Student: How does an antibody grip a site where hydrophobic side chains lie among many carboxylates, and where a strand offers backbone groups that need polar partners? The target is PqqD, a pyrroloquinoline quinone biosynthesis protein from Actinomycetes.

Target sequence: MNTGHRVPRRVLGVRVRRVSGDLVIGIDTDALELTDVARLIYESADGRNRVADIVDIVAAAYDADPAEVSVDVREFLDDLAGRGVVEWAVEEPFR

Starting antibody Fv: VH: QVQLVQSGAEVKKPGASVKVSCKASGYTFKLSEINWMRQAPGQGLEWMGWILVHDGKTTYADKFQGRVTFTLDTSISTAYMELSRLRSDDTAVYYCARARLIGVTAGGLLDIWGQGTLVTVSS VL: DVVMTQSPLSLPVTLGQPASISCRSSQSLLQEISKTHLHWYLQKPGQSPQLLIYLVSNRASGVPDRFSGSGSGTDFTLKISRVEAEDVGVYYCMQILEEPYTFGQGTKLEIK

Co-folded model of the target and the binder:
Amino acid sequence: MNTGHRVPRRVLGVRVRRVSGDLVIGIDTDALELTDVARLIYESADGRNRVADIVDIVAAAYDADPAEVSVDVREFLDDLAGRGVVEWAVEEPFR
Amino acid sequence: QVQLVQSGAEVKKPGASVKVSCKASGYTFKLSEINWMRQAPGQGLEWMGWILVHDGKTTYADKFQGRVTFTLDTSISTAYMELSRLRSDDTAVYYCARARLIGVTAGGLLDIWGQGTLVTVSS
Amino acid sequence: DVVMTQSPLSLPVTLGQPASISCRSSQSLLQEISKTHLHWYLQKPGQSPQLLIYLVSNRASGVPDRFSGSGSGTDFTLKISRVEAEDVGVYYCMQILEEPYTFGQGTKLEIK
Repeated sequence: MNTGHRVPRRVLGVRVRRVSGDLVIGIDTDALELTDVARLIYESADGRNRVADIVDIVAAAYDADPAEVSVDVREFLDDLAGRGVVEWAVEEPFR
Repeated sequence: QVQLVQSGAEVKKPGASVKVSCKASGYTFKLSEINWMRQAPGQGLEWMGWILVHDGKTTYADKFQGRVTFTLDTSISTAYMELSRLRSDDTAVYYCARARLIGVTAGGLLDIWGQGTLVTVSS
Repeated sequence: DVVMTQSPLSLPVTLGQPASISCRSSQSLLQEISKTHLHWYLQKPGQSPQLLIYLVSNRASGVPDRFSGSGSGTDFTLKISRVEAEDVGVYYCMQILEEPYTFGQGTKLEIK
């Protein structure tokens, strides 16, 4: 499934704290702890980067193969969206 | 499929060293942490430490500090654990296990384990 | 070191009946930021351990809903609502709050 064109955006109103370089994201009674790579992905979900752009950011930062990274990034963004801390912006036509 | 495949069983004499390999496939090796555990016959699990694949940083449990070394060959997606100055009480099955760096459960959560490597230390 | 104490160490159960395993930590696993890093693993006979429950109460992928976890602070429980033959093995709790990461002694579940 090719979802690299989707544009993720951090949900407004989500509580975010920085603890020892990690992010703690709260929704209602839950908390998500995001470290290193997970933090980078979440922070890159700015409503402008496509999933493919985030893949490239992660691959460059960790000197990893974009093709390998793509699966992990997509799975993680889908998980964050399912938890209500990321949402999908209106998809743009090819660009 | 995501898996960790370890090297075969070893028989060693006291005072020798052993090096166990752990080859990863089906996921992004560099975006993971490899933890090492051991299990003596009939006993429970004991954590030995981890290595962060991205930059090679290691942590060793104090009990093993100075005797254990974790290394990587990222070109073949393989982690290694070397234990030196072996004693008979080092006889155990040694496991590698993955913790992902991407995910809400990242860091220390061991979601995929190798099949284990029996190391027997006897005189 | 954080000591993890499981009870019982041996748990014979009649097929189809519930089972409950206790895990107690020597210090609170509660962090300032509310996550409790307490996980459960199952080691079936002749196999390597597999992740069963993470962060106290979340089932790992593919784990049946007859498994549930609960607890907080120092006291944690794994429950199986109806034991099946495939549930035989040794159950371990594990903490990753502080290094060294430590496991409980294990609870061997058997069908009687």

Tutor: It has to cover the nonpolar surface without burying polar groups unpaired. All the structures and outcomes here are computed predictions, with no experiment to confirm them. H: and L: mark the antibody's heavy and light chains, target residues have no prefix, and numbering is sequential along each chain. Each step is compared with the working design, meaning the best so far.

Student: Does H:L101V bring about stronger binding than the starting design has?

Tutor: No, predicted binding weakens. H:Leu101, in CDR-H3, rests against Val37 on a target helix. The shorter valine may not reach as well, but the variant has no reliable modelled structure to check.

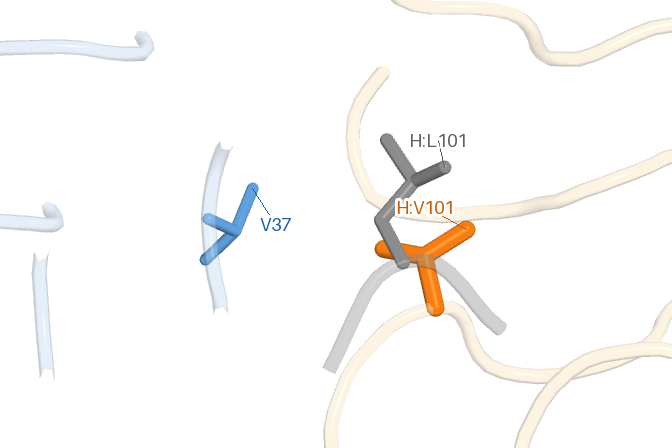
H:L101V near Val37, with the old side chain gray, the new one orange and target residues blue. Dashes in these pictures mark polar contacts in a single prediction; the description keeps to bonds found in a majority of the models.

Student: Should H:L101F go into affinity maturation?

Tutor: No; it is predicted to undermine binding severely. Again the complex is too uncertain to show what replaces the Val37 contact. With both smaller and larger hydrophobic residues faring worse, leucine's shape probably matters.

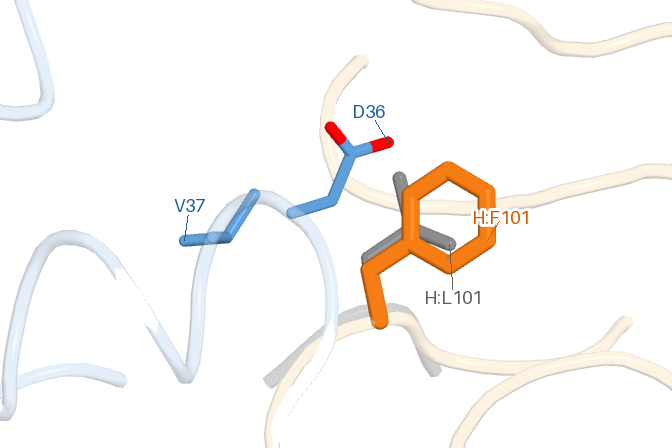
H:L101F beside target Asp36 and Val37.

Student: Is H:L31E harmful or helpful to the complex?

Tutor: Very harmful, by prediction. H:Leu31 in CDR-H1 lies against Val37 and Tyr62. Glutamate cannot be placed with confidence, but a negative charge would plausibly suit neither this nonpolar patch nor its acidic surroundings.

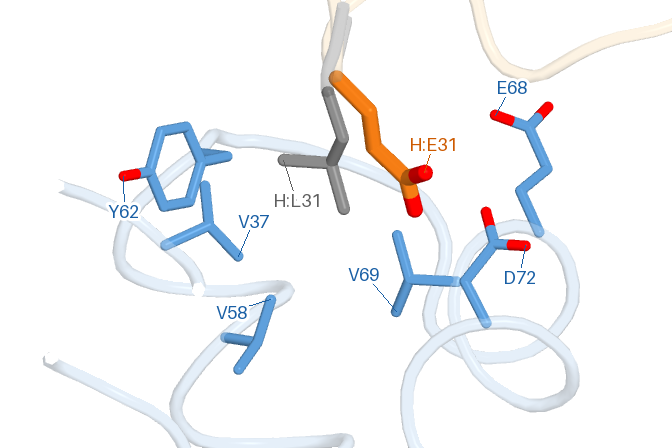
H:L31E among target Val37, Tyr62, Val69 and Asp72.

Student: Does H:T105N give stronger binding than the start?

Tutor: Yes, much stronger binding is predicted, and this becomes the working design. H:Thr105 in CDR-H3 has no lasting contact. Asparagine hydrogen-bonds to the backbone of Glu33, and their main chains also pair, so its amide seems well suited to this target strand. Elsewhere, packing grows around Asp72, Phe76 and Arg17, although L:Glu32 loses its salt bridge to Arg17.

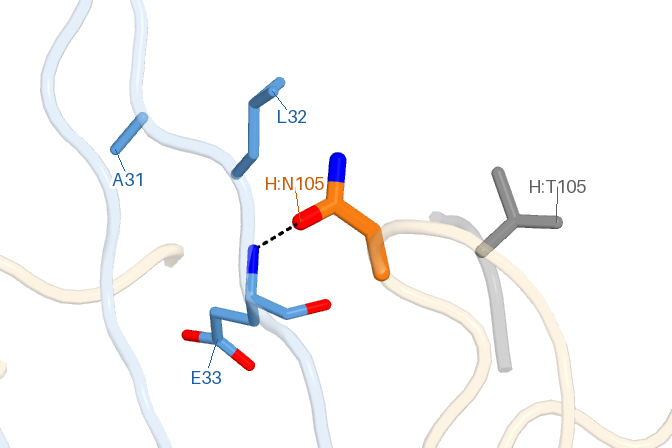
H:T105N alongside target Ala31, Leu32 and Glu33.

Student: Should L:K35N go into the maturation round?

Tutor: Yes; it is expected to boost binding, so it is kept. L:Lys35 in CDR-L1 forms a salt bridge with Asp30 and hydrogen bonds with Ala31 and Glu33. Asparagine gives up the bridge, retains those bonds and adds a side-chain bond to Glu33, while H:Asn105 now reaches the Ala31 backbone. Close hydrogen bonding may be worth more here than charge pairing.

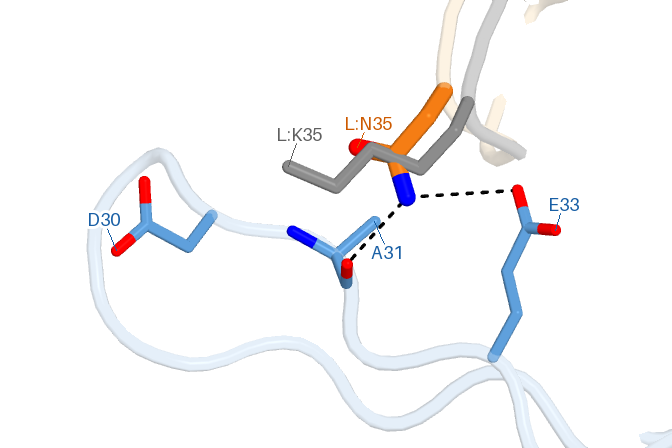
L:K35N with target Asp30, Ala31 and Glu33.

Student: Does L:I33D harm or help the complex?

Tutor: It harms predicted binding. L:Ile33 in CDR-L1 leans on Arg17 and Val24, which aspartate only grazes. A carboxylate near arginine might look attractive, but no salt bridge forms. The lost packing probably outweighs a new hydrogen bond from L:Ser34 to Glu33.

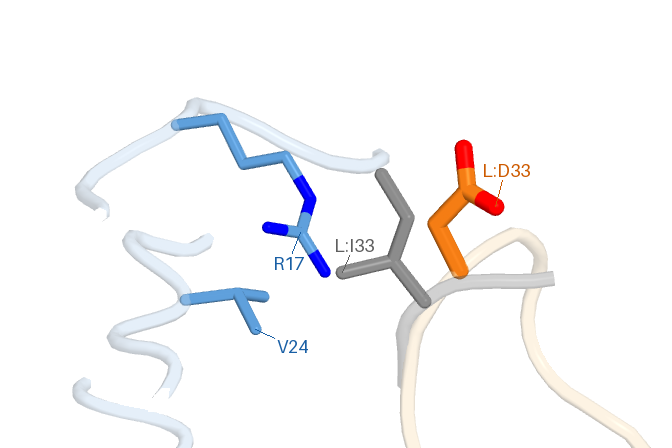
L:I33D near target Arg17 and Val24.

Student: Does L:H37Y strengthen binding over the working design?

Tutor: No, modelled binding weakens. Both histidine and tyrosine at this CDR-L1 position hydrogen-bond to Glu33, but with tyrosine, L:Asn35 loses its own bonds to that residue. The longer side chain may upset the shared network. At Asp72, a salt bridge from H:Arg100 appears and the H:Leu31 contact disappears.

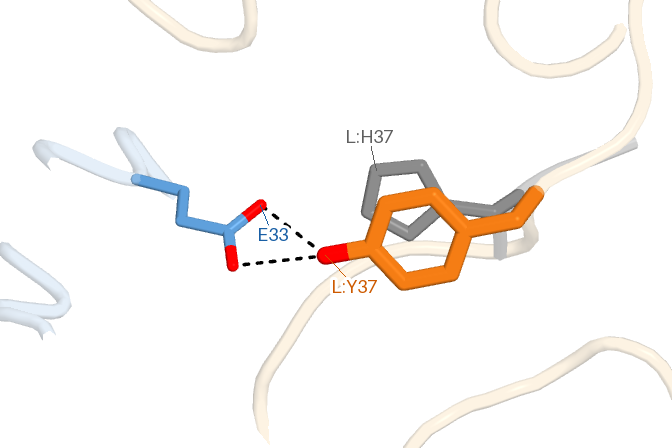
L:H37Y beside target Glu33.

Student: Does H:N105F belong in affinity maturation?

Tutor: No; it sharply undermines computed binding. The hydrogen bonds from H:Asn105 to the Ala31 and Glu33 backbone vanish, and phenylalanine hardly meets either residue. H:Val104 takes up main-chain pairing with Glu33, but that seems a poor substitute for the amide. Asparagine stays.

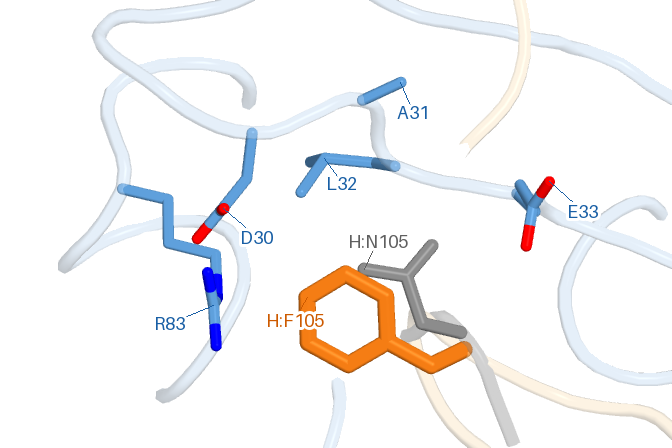
H:N105F with target Ala31, Leu32, Glu33 and Arg83.

Student: Is H:V104Y harmful or helpful?

Tutor: Harmful, in the prediction. H:Val104 in CDR-H3 sits against Leu32, Phe76 and Arg83. Tyrosine keeps these, extends to Leu34, Asp79 and Leu80, and hydrogen-bonds to Asp79 and Arg83. However, H:Asn105 loses its bond to Ala31. Perhaps the ring gains its contacts by shifting the loop along the strand.

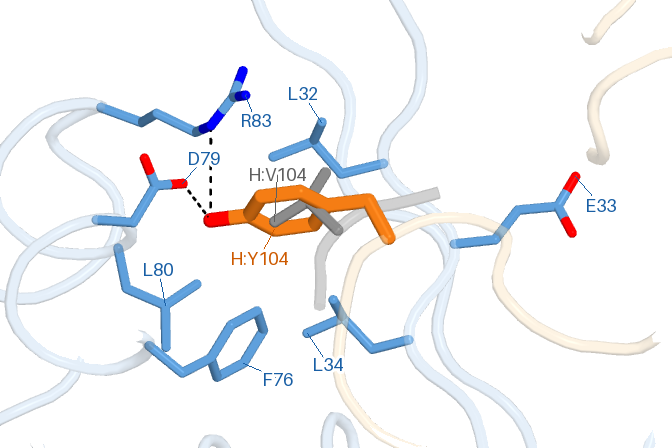
H:V104Y among target Leu32, Phe76, Asp79 and Arg83.

Student: Does H:G103I/H:V104M bring about stronger binding?

Tutor: No, binding is expected to weaken. Isoleucine, like H:Gly103, only brushes the target. Methionine spreads beyond valine's contacts to Leu34, Asp79 and Leu80, yet both H:Asn105 and L:Asn35 let go of the Ala31 backbone. Added bulk may again disturb the strand contacts, though neither mutation can be blamed alone.

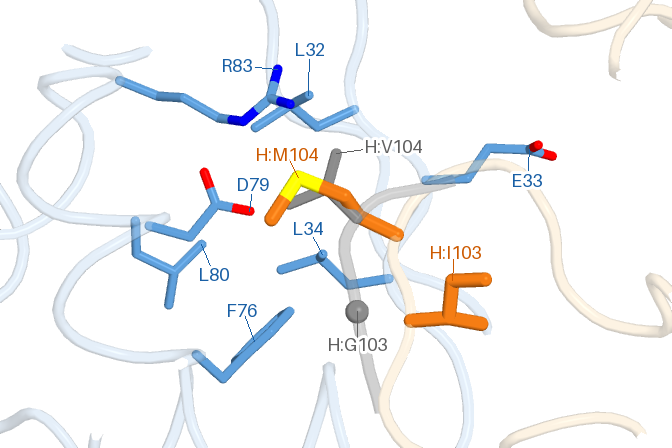
H:G103I/H:V104M near target Leu32, Glu33, Leu34 and Phe76.

Student: Should H:L52K/H:I102L go into the maturation round?

Tutor: Yes; the pair boosts predicted binding, and both join the working design. H:Leu52 in CDR-H2 has no consistent partner, whereas lysine forms a salt bridge with Asp36. In CDR-H3, H:Leu102 keeps isoleucine's contacts with Val37, Ile41, Asp72 and Phe76 and adds Ala38. The gain could come from charge pairing, a snugger fit against the helices, or both.

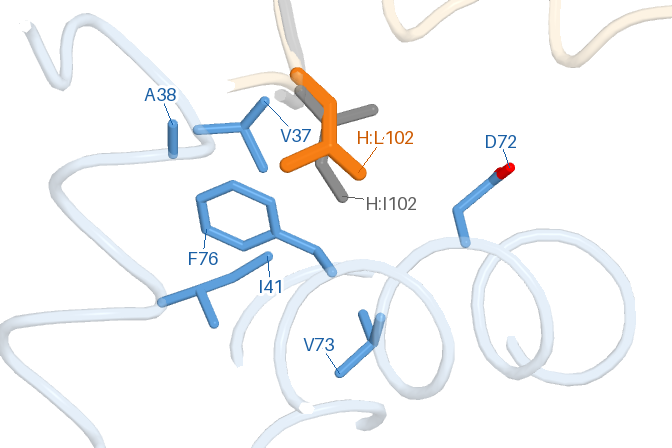
H:I102L among target Val37, Ala38, Ile41, Asp72 and Phe76.

Student: Is H:K30G/H:L101K harmful or helpful to the complex?

Tutor: Strongly harmful, as modelled. H:Lys30 in CDR-H1 forms a salt bridge with Asp63, bonds to its backbone and touches Ala64; glycine merely skims Tyr62. H:Leu101 rests on Asp36 in the working design, and lysine there adds a salt bridge. That does not rescue the pair. Glycine's flexibility or the loss of leucine could be responsible.

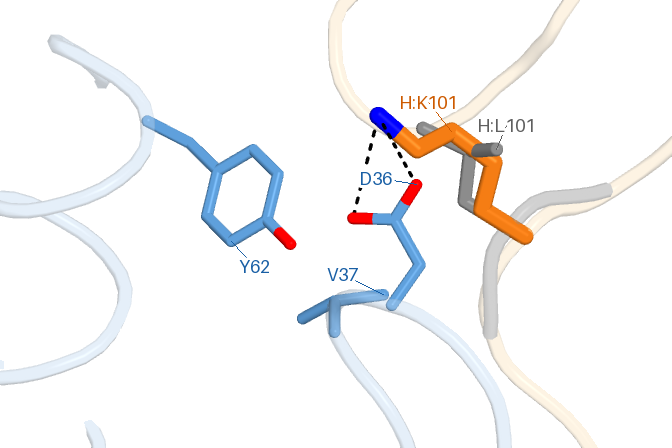
H:L101K with target Asp36, Val37 and Tyr62.

Student: Does H:K30W/H:H54M give stronger binding than the working design?

Tutor: No, predicted binding weakens greatly. Tryptophan trades the Asp63 interactions for a seat against Tyr62, Ala64 and Val69. Methionine in CDR-H2 touches Tyr62, as H:His54 does. Meanwhile H:Thr28 leaves Glu68, H:Leu31 leaves Tyr62 and H:Leu101 leaves Asp36, suggesting that the pair displaces its neighbours.

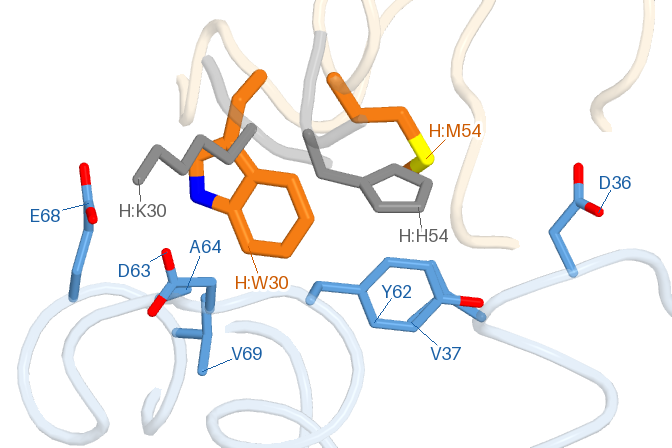
H:K30W/H:H54M near target Tyr62, Asp63, Ala64 and Val69.

Student: Should L:N35I be included in affinity maturation?

Tutor: No; it is expected to undermine binding. Isoleucine lies against Ala31 but loses asparagine's hydrogen bonds to Ala31 and Glu33. The bonds from H:Asn105 to Ala31 and L:His37 to Glu33 go too. Gains elsewhere, including a salt bridge from L:Glu32 to Arg17, apparently cannot replace that network.

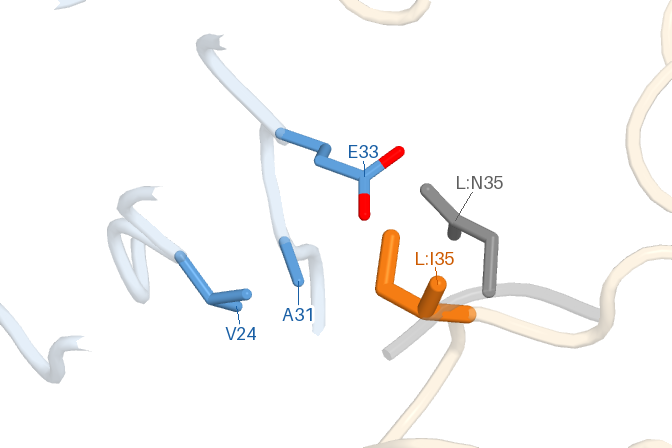
L:N35I beside target Val24, Ala31 and Glu33.

Student: Does H:H54L/H:G103Y harm or help?

Tutor: It does great harm to computed binding. Leucine retains histidine's Tyr62 contact and adds Val37, while tyrosine, for all its size, engages the target as little as glycine. H:Lys30 loses its packing and salt bridge with Asp63, and H:Thr28 slips off Glu68. CDR-H3 may need glycine's small size or backbone freedom, but these contacts do not clearly explain so large a drop.

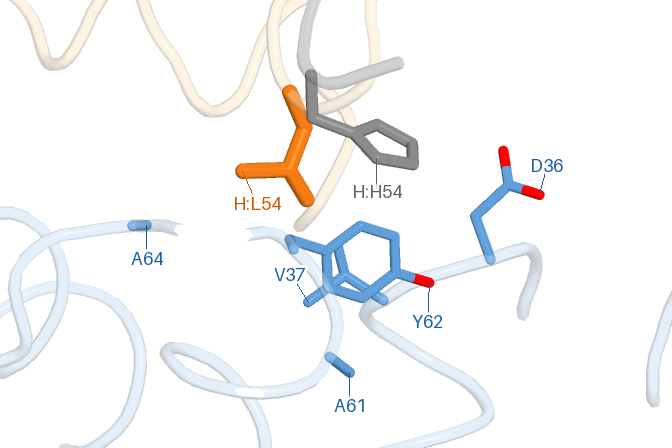
H:H54L with target Asp36, Val37 and Tyr62.

Student: Does H:K30V bring about stronger binding?

Tutor: No; predicted binding about matches the working design, which keeps its lysine. Valine gives up Asp63 and Ala64 and settles against Tyr62. The salt bridge thus seems replaceable, and its loss alone is unlikely to explain the earlier paired mutations that remove it.

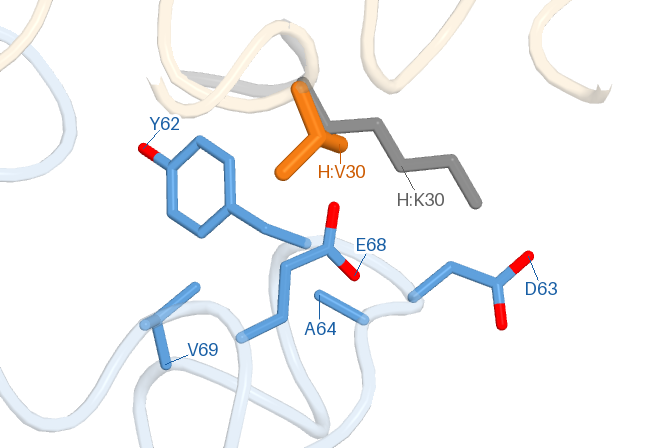
H:K30V near target Tyr62, Asp63 and Ala64.

Student: Which design ranks highest overall?

Tutor: The one carrying H:L52K/H:I102L/H:T105N/L:K35N. It is predicted to bind far better than the start, and its interface is modelled with confidence.

Final sequence: VH: QVQLVQSGAEVKKPGASVKVSCKASGYTFKLSEINWMRQAPGQGLEWMGWIKVHDGKTTYADKFQGRVTFTLDTSISTAYMELSRLRSDDTAVYYCARARLLGVNAGGLLDIWGQGTLVTVSS VL: DVVMTQSPLSLPVTLGQPASISCRSSQSLLQEISNTHLHWYLQKPGQSPQLLIYLVSNRASGVPDRFSGSGSGTDFTLKISRVEAEDVGVYYCMQILEEPYTFGQGTKLEIK

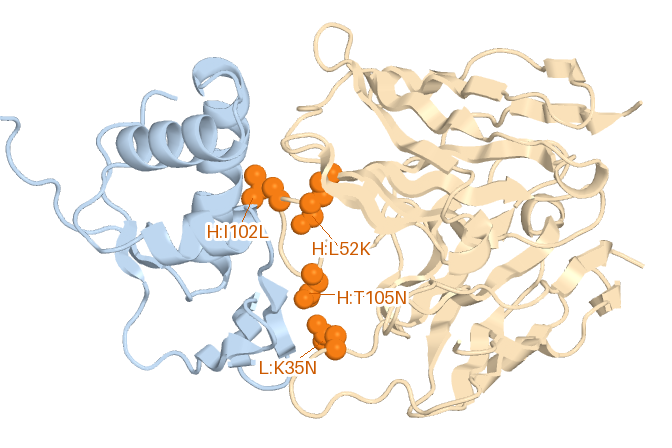
The whole final complex, with the target pale blue, the binder pale orange and side chains that differ from the start as orange spheres.

Student: So what does this target want from a binder?

Tutor: Along the strand at Ala31 and Glu33, the predictions favor compact hydrogen-bonding side chains: H:Asn105 above all, supported by L:Asn35 and L:His37. They favor aliphatic residues for packing, with H:Leu31 and H:Leu102 against the helices, H:Leu101 beside Asp36, H:Val104 by Leu32 and Phe76, and L:Ile33 over Arg17 and Val24. H:Lys52 opposite Asp36 is favored in combination with H:Leu102, whereas H:Lys30 can give way to valine.

They argue against charge in place of H:Leu31 or L:Ile33, hydrophobic replacements for either asparagine, and extra bulk in CDR-H3. H:Gly103 and H:His54 look best left alone, though they change only in paired mutations. Added contacts tend not to improve predicted binding when they cost hydrogen bonds to the strand.